User: The target is the probable GTP-binding protein EngB from Solibacter usitatus.

Target sequence: MSSLKAEFVVSSGKPDTFPSDRLPEIAFLGRSNVGKSSLINALTGHKKLAFTSNTPGRTQTINFYRVDEKFYLVDLPGYGYARVPAGFAEQWKVLIEHYLEFRETLKFSCLILDTRRGWMEKDLDLKRWLDHHGRPYLVVATKTDKLNQSEQERGLRAIRQEGVEPLPFSALSGRGVREIWQAITTTLQAR

Starting binder: MVEKVIEVFRKLVAEGYNPETEEFVSRLIEELRKYLDVDDDEVYNKIYEVHWDLKEEWRRENQ

Backbone model:
């Protein structure tokens, strides 16, 4: 059994409060309620390390979880709430795009989609942004356990229509955990 | 909702399904959909937490 240790370090709302230890980072992006927290928990073998925020209009923060004192899993605020206060989308945009564009220690991002819903407009906007800025990412198709085999195949095929190969994932069964860790390990070992 | 997740989990084990498999999870979610809004992420996350506890308990009993 791996001696993986993951711990919450800081919740940062401004770039000058991001960790300064220069450890590598893997970021997690997705619509609110896409299953990002359960994905992070499943990856780290924790029941409740990451929490889902369901409070629209709160100040947007980035959560940093340090793993084995060697790298961070970085939980970016969710997007796509139906009802939000004025200025909410701009606050998200300022913080998140700054992180994605300028964070030197960021190695790649996991762009998380619900397999049933596939690409929604804000997901596509983010994909286009990442493509335009040359930021590496992989697409993770979550909650595959909600779908029978036929539905999964249709959902994954729909995701592929935007030119990516999605990694199927289930927090409950652990499907996809090994593959995501392989991507992380490969990235952390690469020069 | 916790009680229903426990009930369905134990029913599937009693029917011979292995909790370590994708099939078990698919059947669990399919059955829970009859009682819970599994499309709601708070419900899904709670199912994850309860399933975590039940799977760990099952592992201890079957080692």
């Amino acid at each position: 059994m791996s001696s993986l240790k993951a711990e919450f370090v800081v919740s940062s709302g401004k770039p000058d409060t991001f960790p300064s230890d220069r450890l590598p980072e893997i970021a997690f992006l997705g619509r609110s309620n896409v299953g990002k927290s359960s994905l992070i928990n499943a990856l780290t073998g924790h029941k409740k390390l990451a929490f889902t925020s369901n409070t629209p209009g709160r100040t947007q923060t980035i959560n940093f979880y340090r793993v084995d004192e060697k790298f961070y899993l970085v939980d970016l605020p969710g997007y796509g709430y139906a009802r939000v206060p004025a200025g909410f989308a701009e606050q998200w945009k300022v913080l998140i795009e700054h992180y994605l564009e300028f964070r030197e220690t960021l190695k790649f991002s996991c762009l998380i989609l619900d397999t049933r819903r596939g690409w929604m407009e804000k997901d596509l906007d983010l994909k286009r942004w990442l493509d335009h800025h040359g930021r590496p990412y992989l697409v993770v198709a979550t909650k595959t356990d909600k779908l029978n085999q036929s539905e999964q195949e249709r959902g994954l095929r729909a995701i592929r229509q935007e030119g990516v190969e999605p990694l199927p994932f289930s927090a409950l069964s652990g499907r996809g955990v090994r593959e995501i860790w392989q991507a992380i390990t490969t990235t952390l070992q690469a020069r | 909702m916790v009680e229903k997740v426990i009930e369905v989990f134990r029913k599937l084990v009693a029917e011979g399904y292995n909790p370590e498999t994708e099939e078990f999870v698919s059947r669990l979610i399919e059955e829970l959909r009859k009682y819970l809004d599994v499309d709601d992420d708070e419900v899904y996350n709670k199912i994850y937490e309860v399933h975590w506890d039940l799977k760990e308990e099952w592992r201890r009993e079957n080692q």

All structures and changes in binding here are predicted, not measured.

Would the binder's Y44E/Y48S design be predicted to bind better or worse than its parent, the starting sequence?

Reply: Far worse. In helix 3, Y44 lies against the target's K143, D145, K146 and L172, and Y48 against its N41, A171 and L172. Removing both rings probably costs packing, but the design cannot be placed reliably.

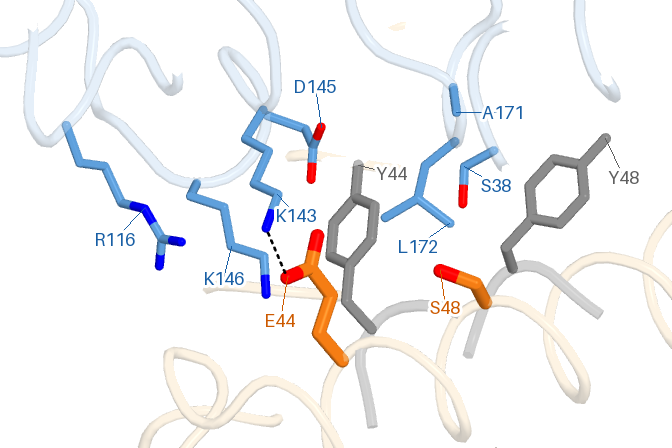
Y44E/Y48S near target K143, D145 and L172, with old side chains gray, new ones orange and target residues blue. In every panel, a dashed line is a polar contact in that particular model; only those that persist from model to model count as bonds in the text.

User: Is Y44A/H51W expected to bind more strongly?

Reply: No, much more weakly. Alanine cannot keep Y44's hydrogen bond to target D145, and tryptophan adds bulk where H51 meets target L172. With the pose uncertain, neither swap can be singled out.

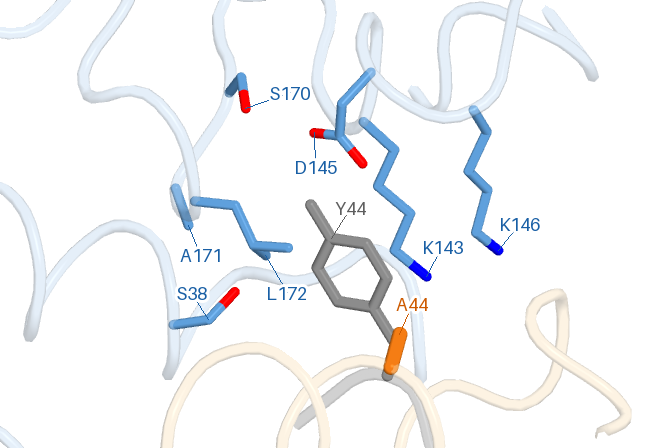
Y44A, overlaid on the parent's pose, near target K143, D145 and K146.

User: Is predicted binding preserved, improved or reduced by D39L/E49R?

Reply: Greatly reduced. Loop residue D39 loses salt bridges to target R116 and K146, and helix 3's E49 loses one to target K48. Both replacements still touch the target, but these basic patches seem to prefer acids.

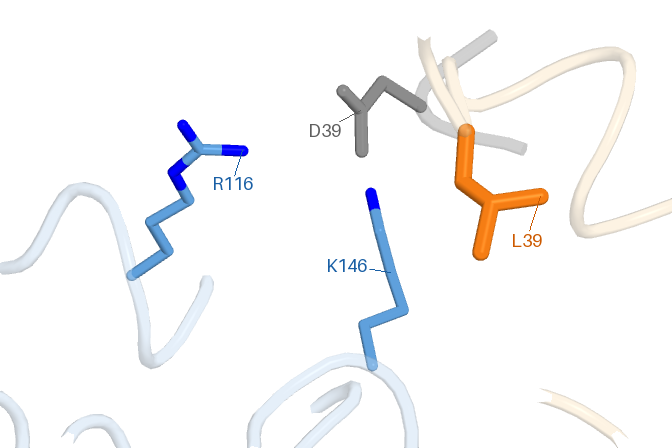
D39L beside target R116 and K146.

User: Is Y48H/E49K/D53S a poorer binder in the predictions?

Reply: Yes, far poorer, with no dependable pose. Besides shrinking the ring at 48, it removes the acids paired with target K47 and K48 and adds a lysine they may repel.

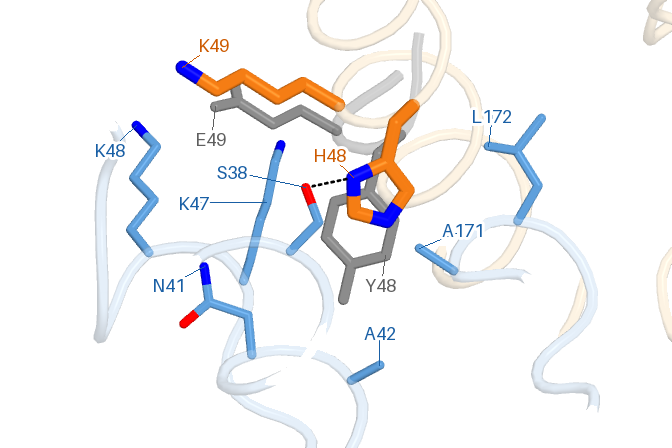
Y48H/E49K near target N41, K47, K48 and L172.

User: Characterise the predicted effect of L28F/E49D.

Reply: Favourable: binding improves, and this becomes the parent. In helix 2, F28 reaches target L172, which L28 did not steadily touch. D49 stays acidic, trading a salt bridge with target K48 for a backbone hydrogen bond with K47. Binder D41 also gains a salt bridge to target R117. Either swap could be responsible.

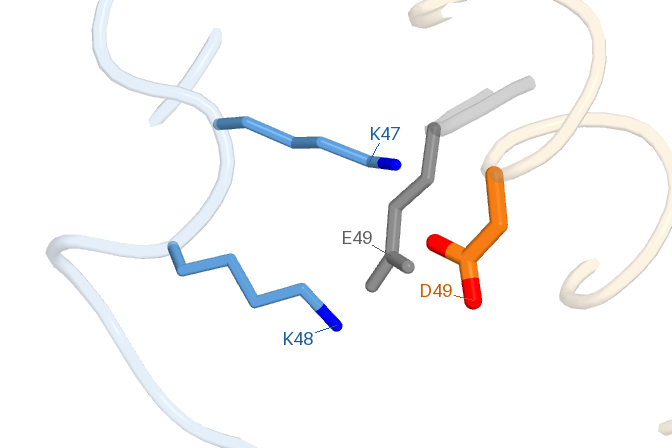
E49D beside target K47 and K48.

User: Would R33F/V38I be expected to bind better or worse than the parent?

Reply: Far worse. R33 in helix 2 and V38 in the loop both make backbone hydrogen bonds with target K146. Their hydrophobic replacements lose these, with F33 only grazing it. Contacts with target R116, D145 and R175 also drop away, suggesting a wider disturbance.

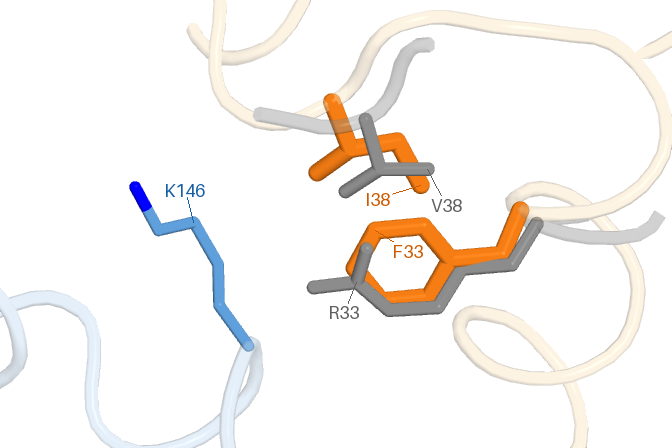
R33F/V38I beside target K146.

User: Is D41S/H51Y/D53Q predicted to be a stronger binder?

Reply: No, a much weaker one, with no trustworthy pose. In helix 3, D41 pairs with target R117 and K143, and D53 with target K47. Neutralising both may matter more than enlarging the ring beside target L172.

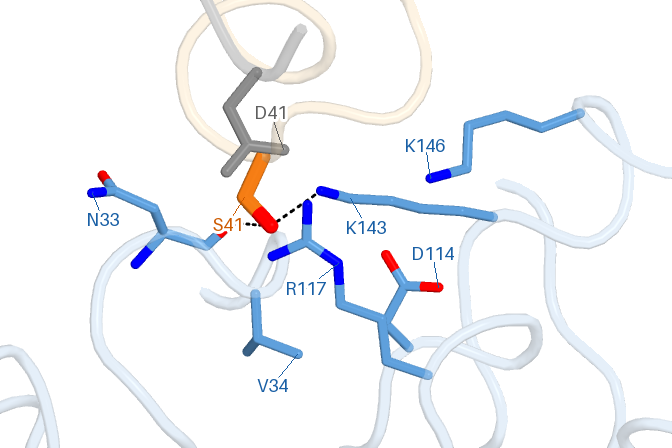
D41S near target N33, R117 and K143.

User: Does E22K/I47T/D53E preserve, improve or reduce modelled binding?

Reply: It reduces it sharply. E22K puts a positive charge on helix 2 beside target R175, I47T changes a marginal contact with target L172, and D53E lengthens the acid facing target K47. Repulsion is plausible, but the pose is too uncertain to tell.

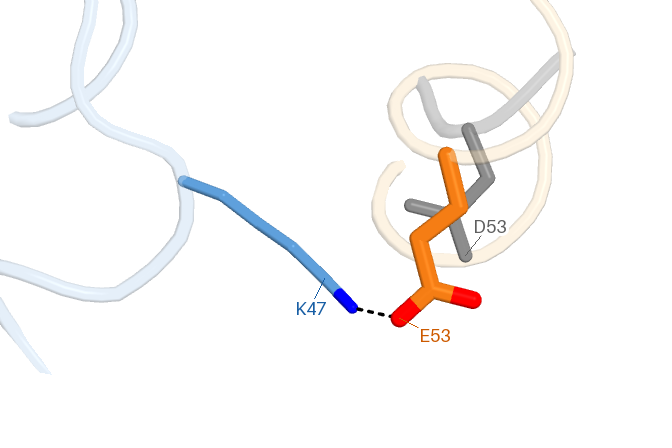
D53E beside target K47.

User: Is E22A/Y48R expected to bind more poorly than the parent?

Reply: No, about equally, so the parent stays. A22 gives up target R175 and just brushes S173. R48 covers target S38, A171 and L172 as the tyrosine does, so a ring appears unnecessary there.

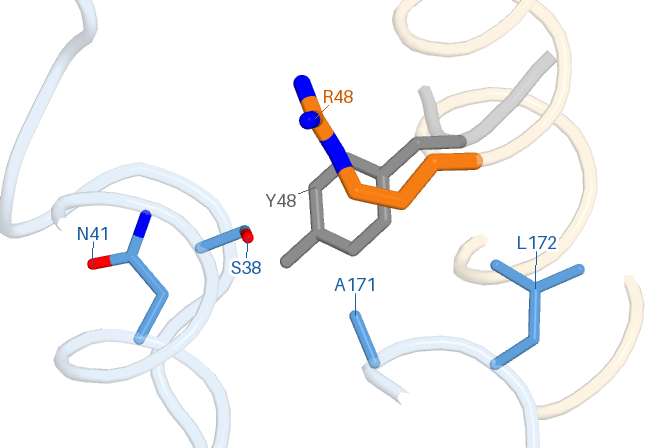
Y48R near target S38, A171 and L172.

User: How would you characterise the predicted effect of Y48Q/E61R?

Reply: Favourable: binding improves, giving a new parent. Q48 keeps contact with target L172 and adds a hydrogen bond to target S38. Position 61, late in helix 3, has no steady contact either way, so Q48 is the likelier contributor, though it is not tested alone.

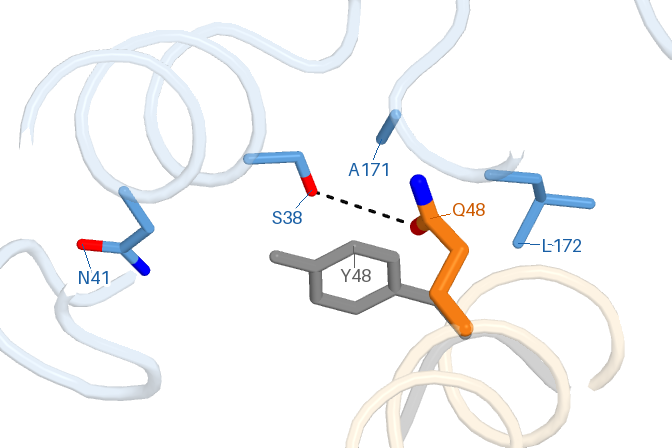
Y48Q near target S38, A171 and L172.

User: Would V38A/D39E/H51E bind better or worse in the model?

Reply: Far worse. It alters two loop residues that hold target K146 and R116, and puts a charge against the target's hydrophobic L172. Any of these might hurt, and no reliable pose emerges to separate them.

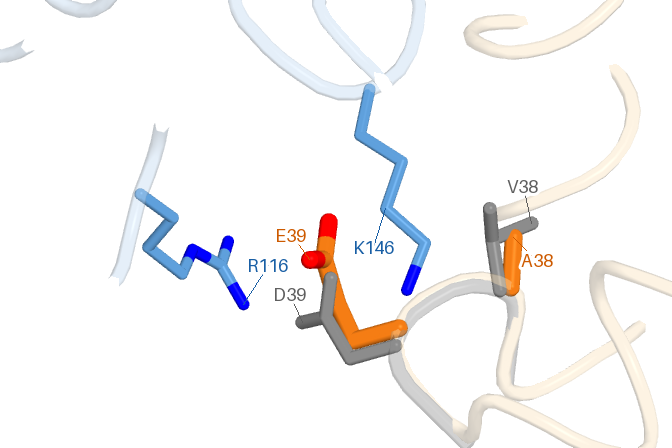
V38A/D39E, overlaid on the parent's pose, beside target R116 and K146.

User: Is L36F/Y44D/H51Y a stronger predicted binder?

Reply: Yes, stronger, and it becomes the parent. D44 trades tyrosine's hydrogen bond to target D145 for salt bridges with target K143 and K146, apparently offsetting the like charge of D145 nearby. Y51 keeps contact with target L172, while loop residue F36 has no steady contact. Glutamate at 44 and tyrosine at 51 both appear in earlier, weaker designs, so side-chain length or the accompanying swaps may matter.

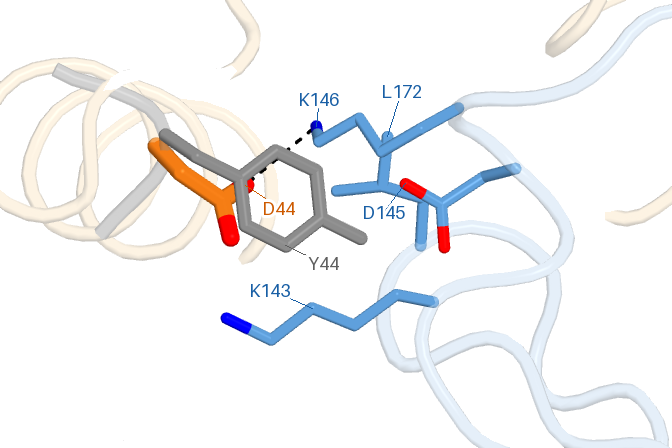
Y44D near target K143, D145 and K146.

User: Is computed binding preserved, improved or reduced following R27K/N45D?

Reply: Preserved, and the parent stays. Neither position, in helices 2 and 3 respectively, steadily touches the target before or after.

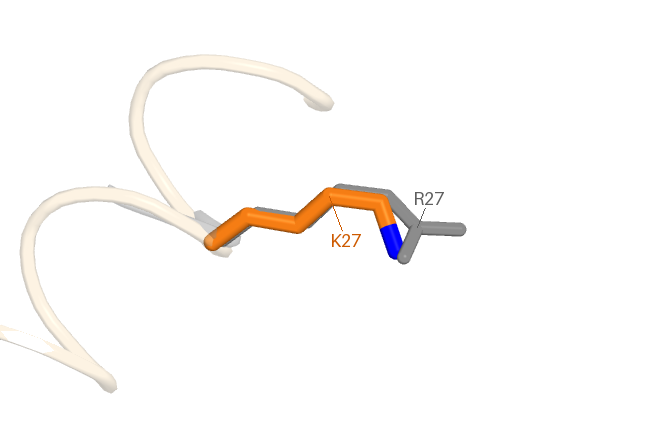
R27K, with no target residue close enough to draw.

User: Is A14E/W58Y/N62R predicted to be a poorer binder?

Reply: No, an equivalent one, and it is not carried forward. Position 14 in helix 1 and positions 58 and 62 in helix 3 have no lasting target contacts with either set of side chains.

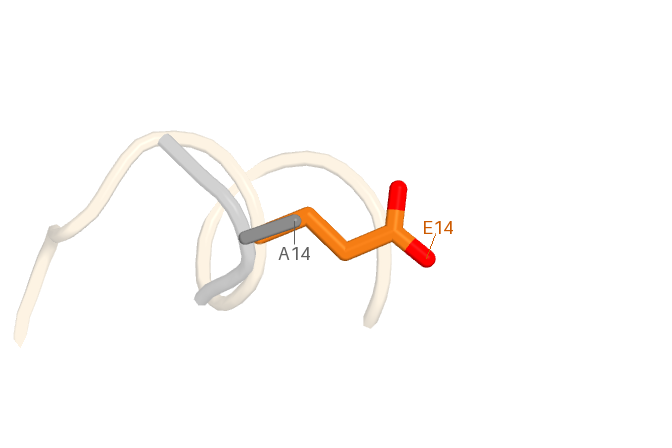
A14E, with no target residue within drawing range.

User: Characterise the expected effect of P19I/D53Y/K55E.

Reply: Unfavourable: binding suffers badly. Y53 loses the salt bridge to target K47, and binder D49 lets go of that lysine too. E55 cannot donate K55's hydrogen bond to the backbone of target L172, and the loop swap P19I removes a faint contact. The lost polar links probably matter most.

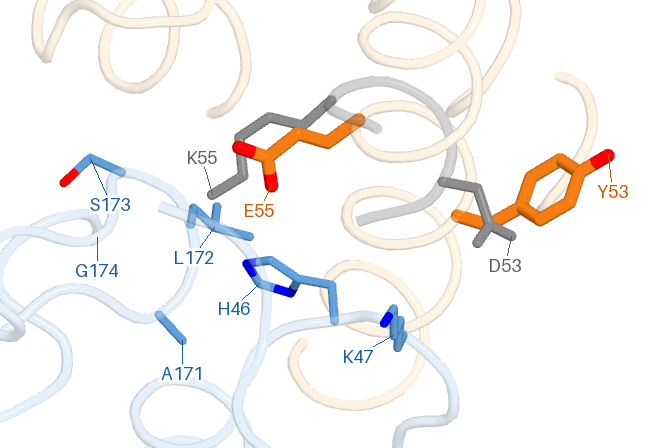
D53Y/K55E near target H46, K47 and L172.

User: Which design is best overall, and what does this target want?

Reply: The best carries L28F/L36F/Y44D/Y48Q/E49D/H51Y/E61R. It has a confidently modelled interface and is predicted to bind far better than the start.

Final binder: MVEKVIEVFRKLVAEGYNPETEEFVSRFIEELRKYFDVDDDEVDNKIQDVYWDLKEEWRRRNQ

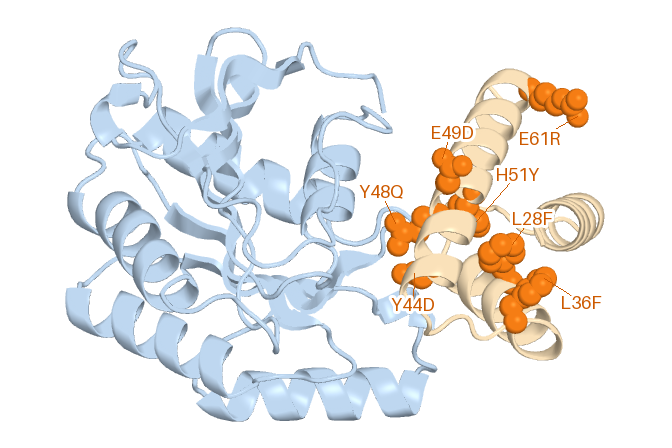
The final complex, with the target pale blue, the binder pale orange and changed side chains as orange spheres.

The predictions favour hydrophobic cover for target L172, supplied by binder V25, F28, I29 and Y51, with W52 lying along target G45 to K47. Around this, they favour short acids facing basic target residues: D39 for R116, D41 for K143, D44 for K143 and K146, and D49 and D53 for K47. Hydrogen-bonding side chains complete the interface, with Q48 reaching target S38, and R33 and K55 reaching the target backbone at K146 and L172.

They disfavour positive charge at binder position 49, replacing D39, D41 or D53, and losing the R33 or K55 hydrogen bonds. Because every design combines swaps, these preferences remain inferences.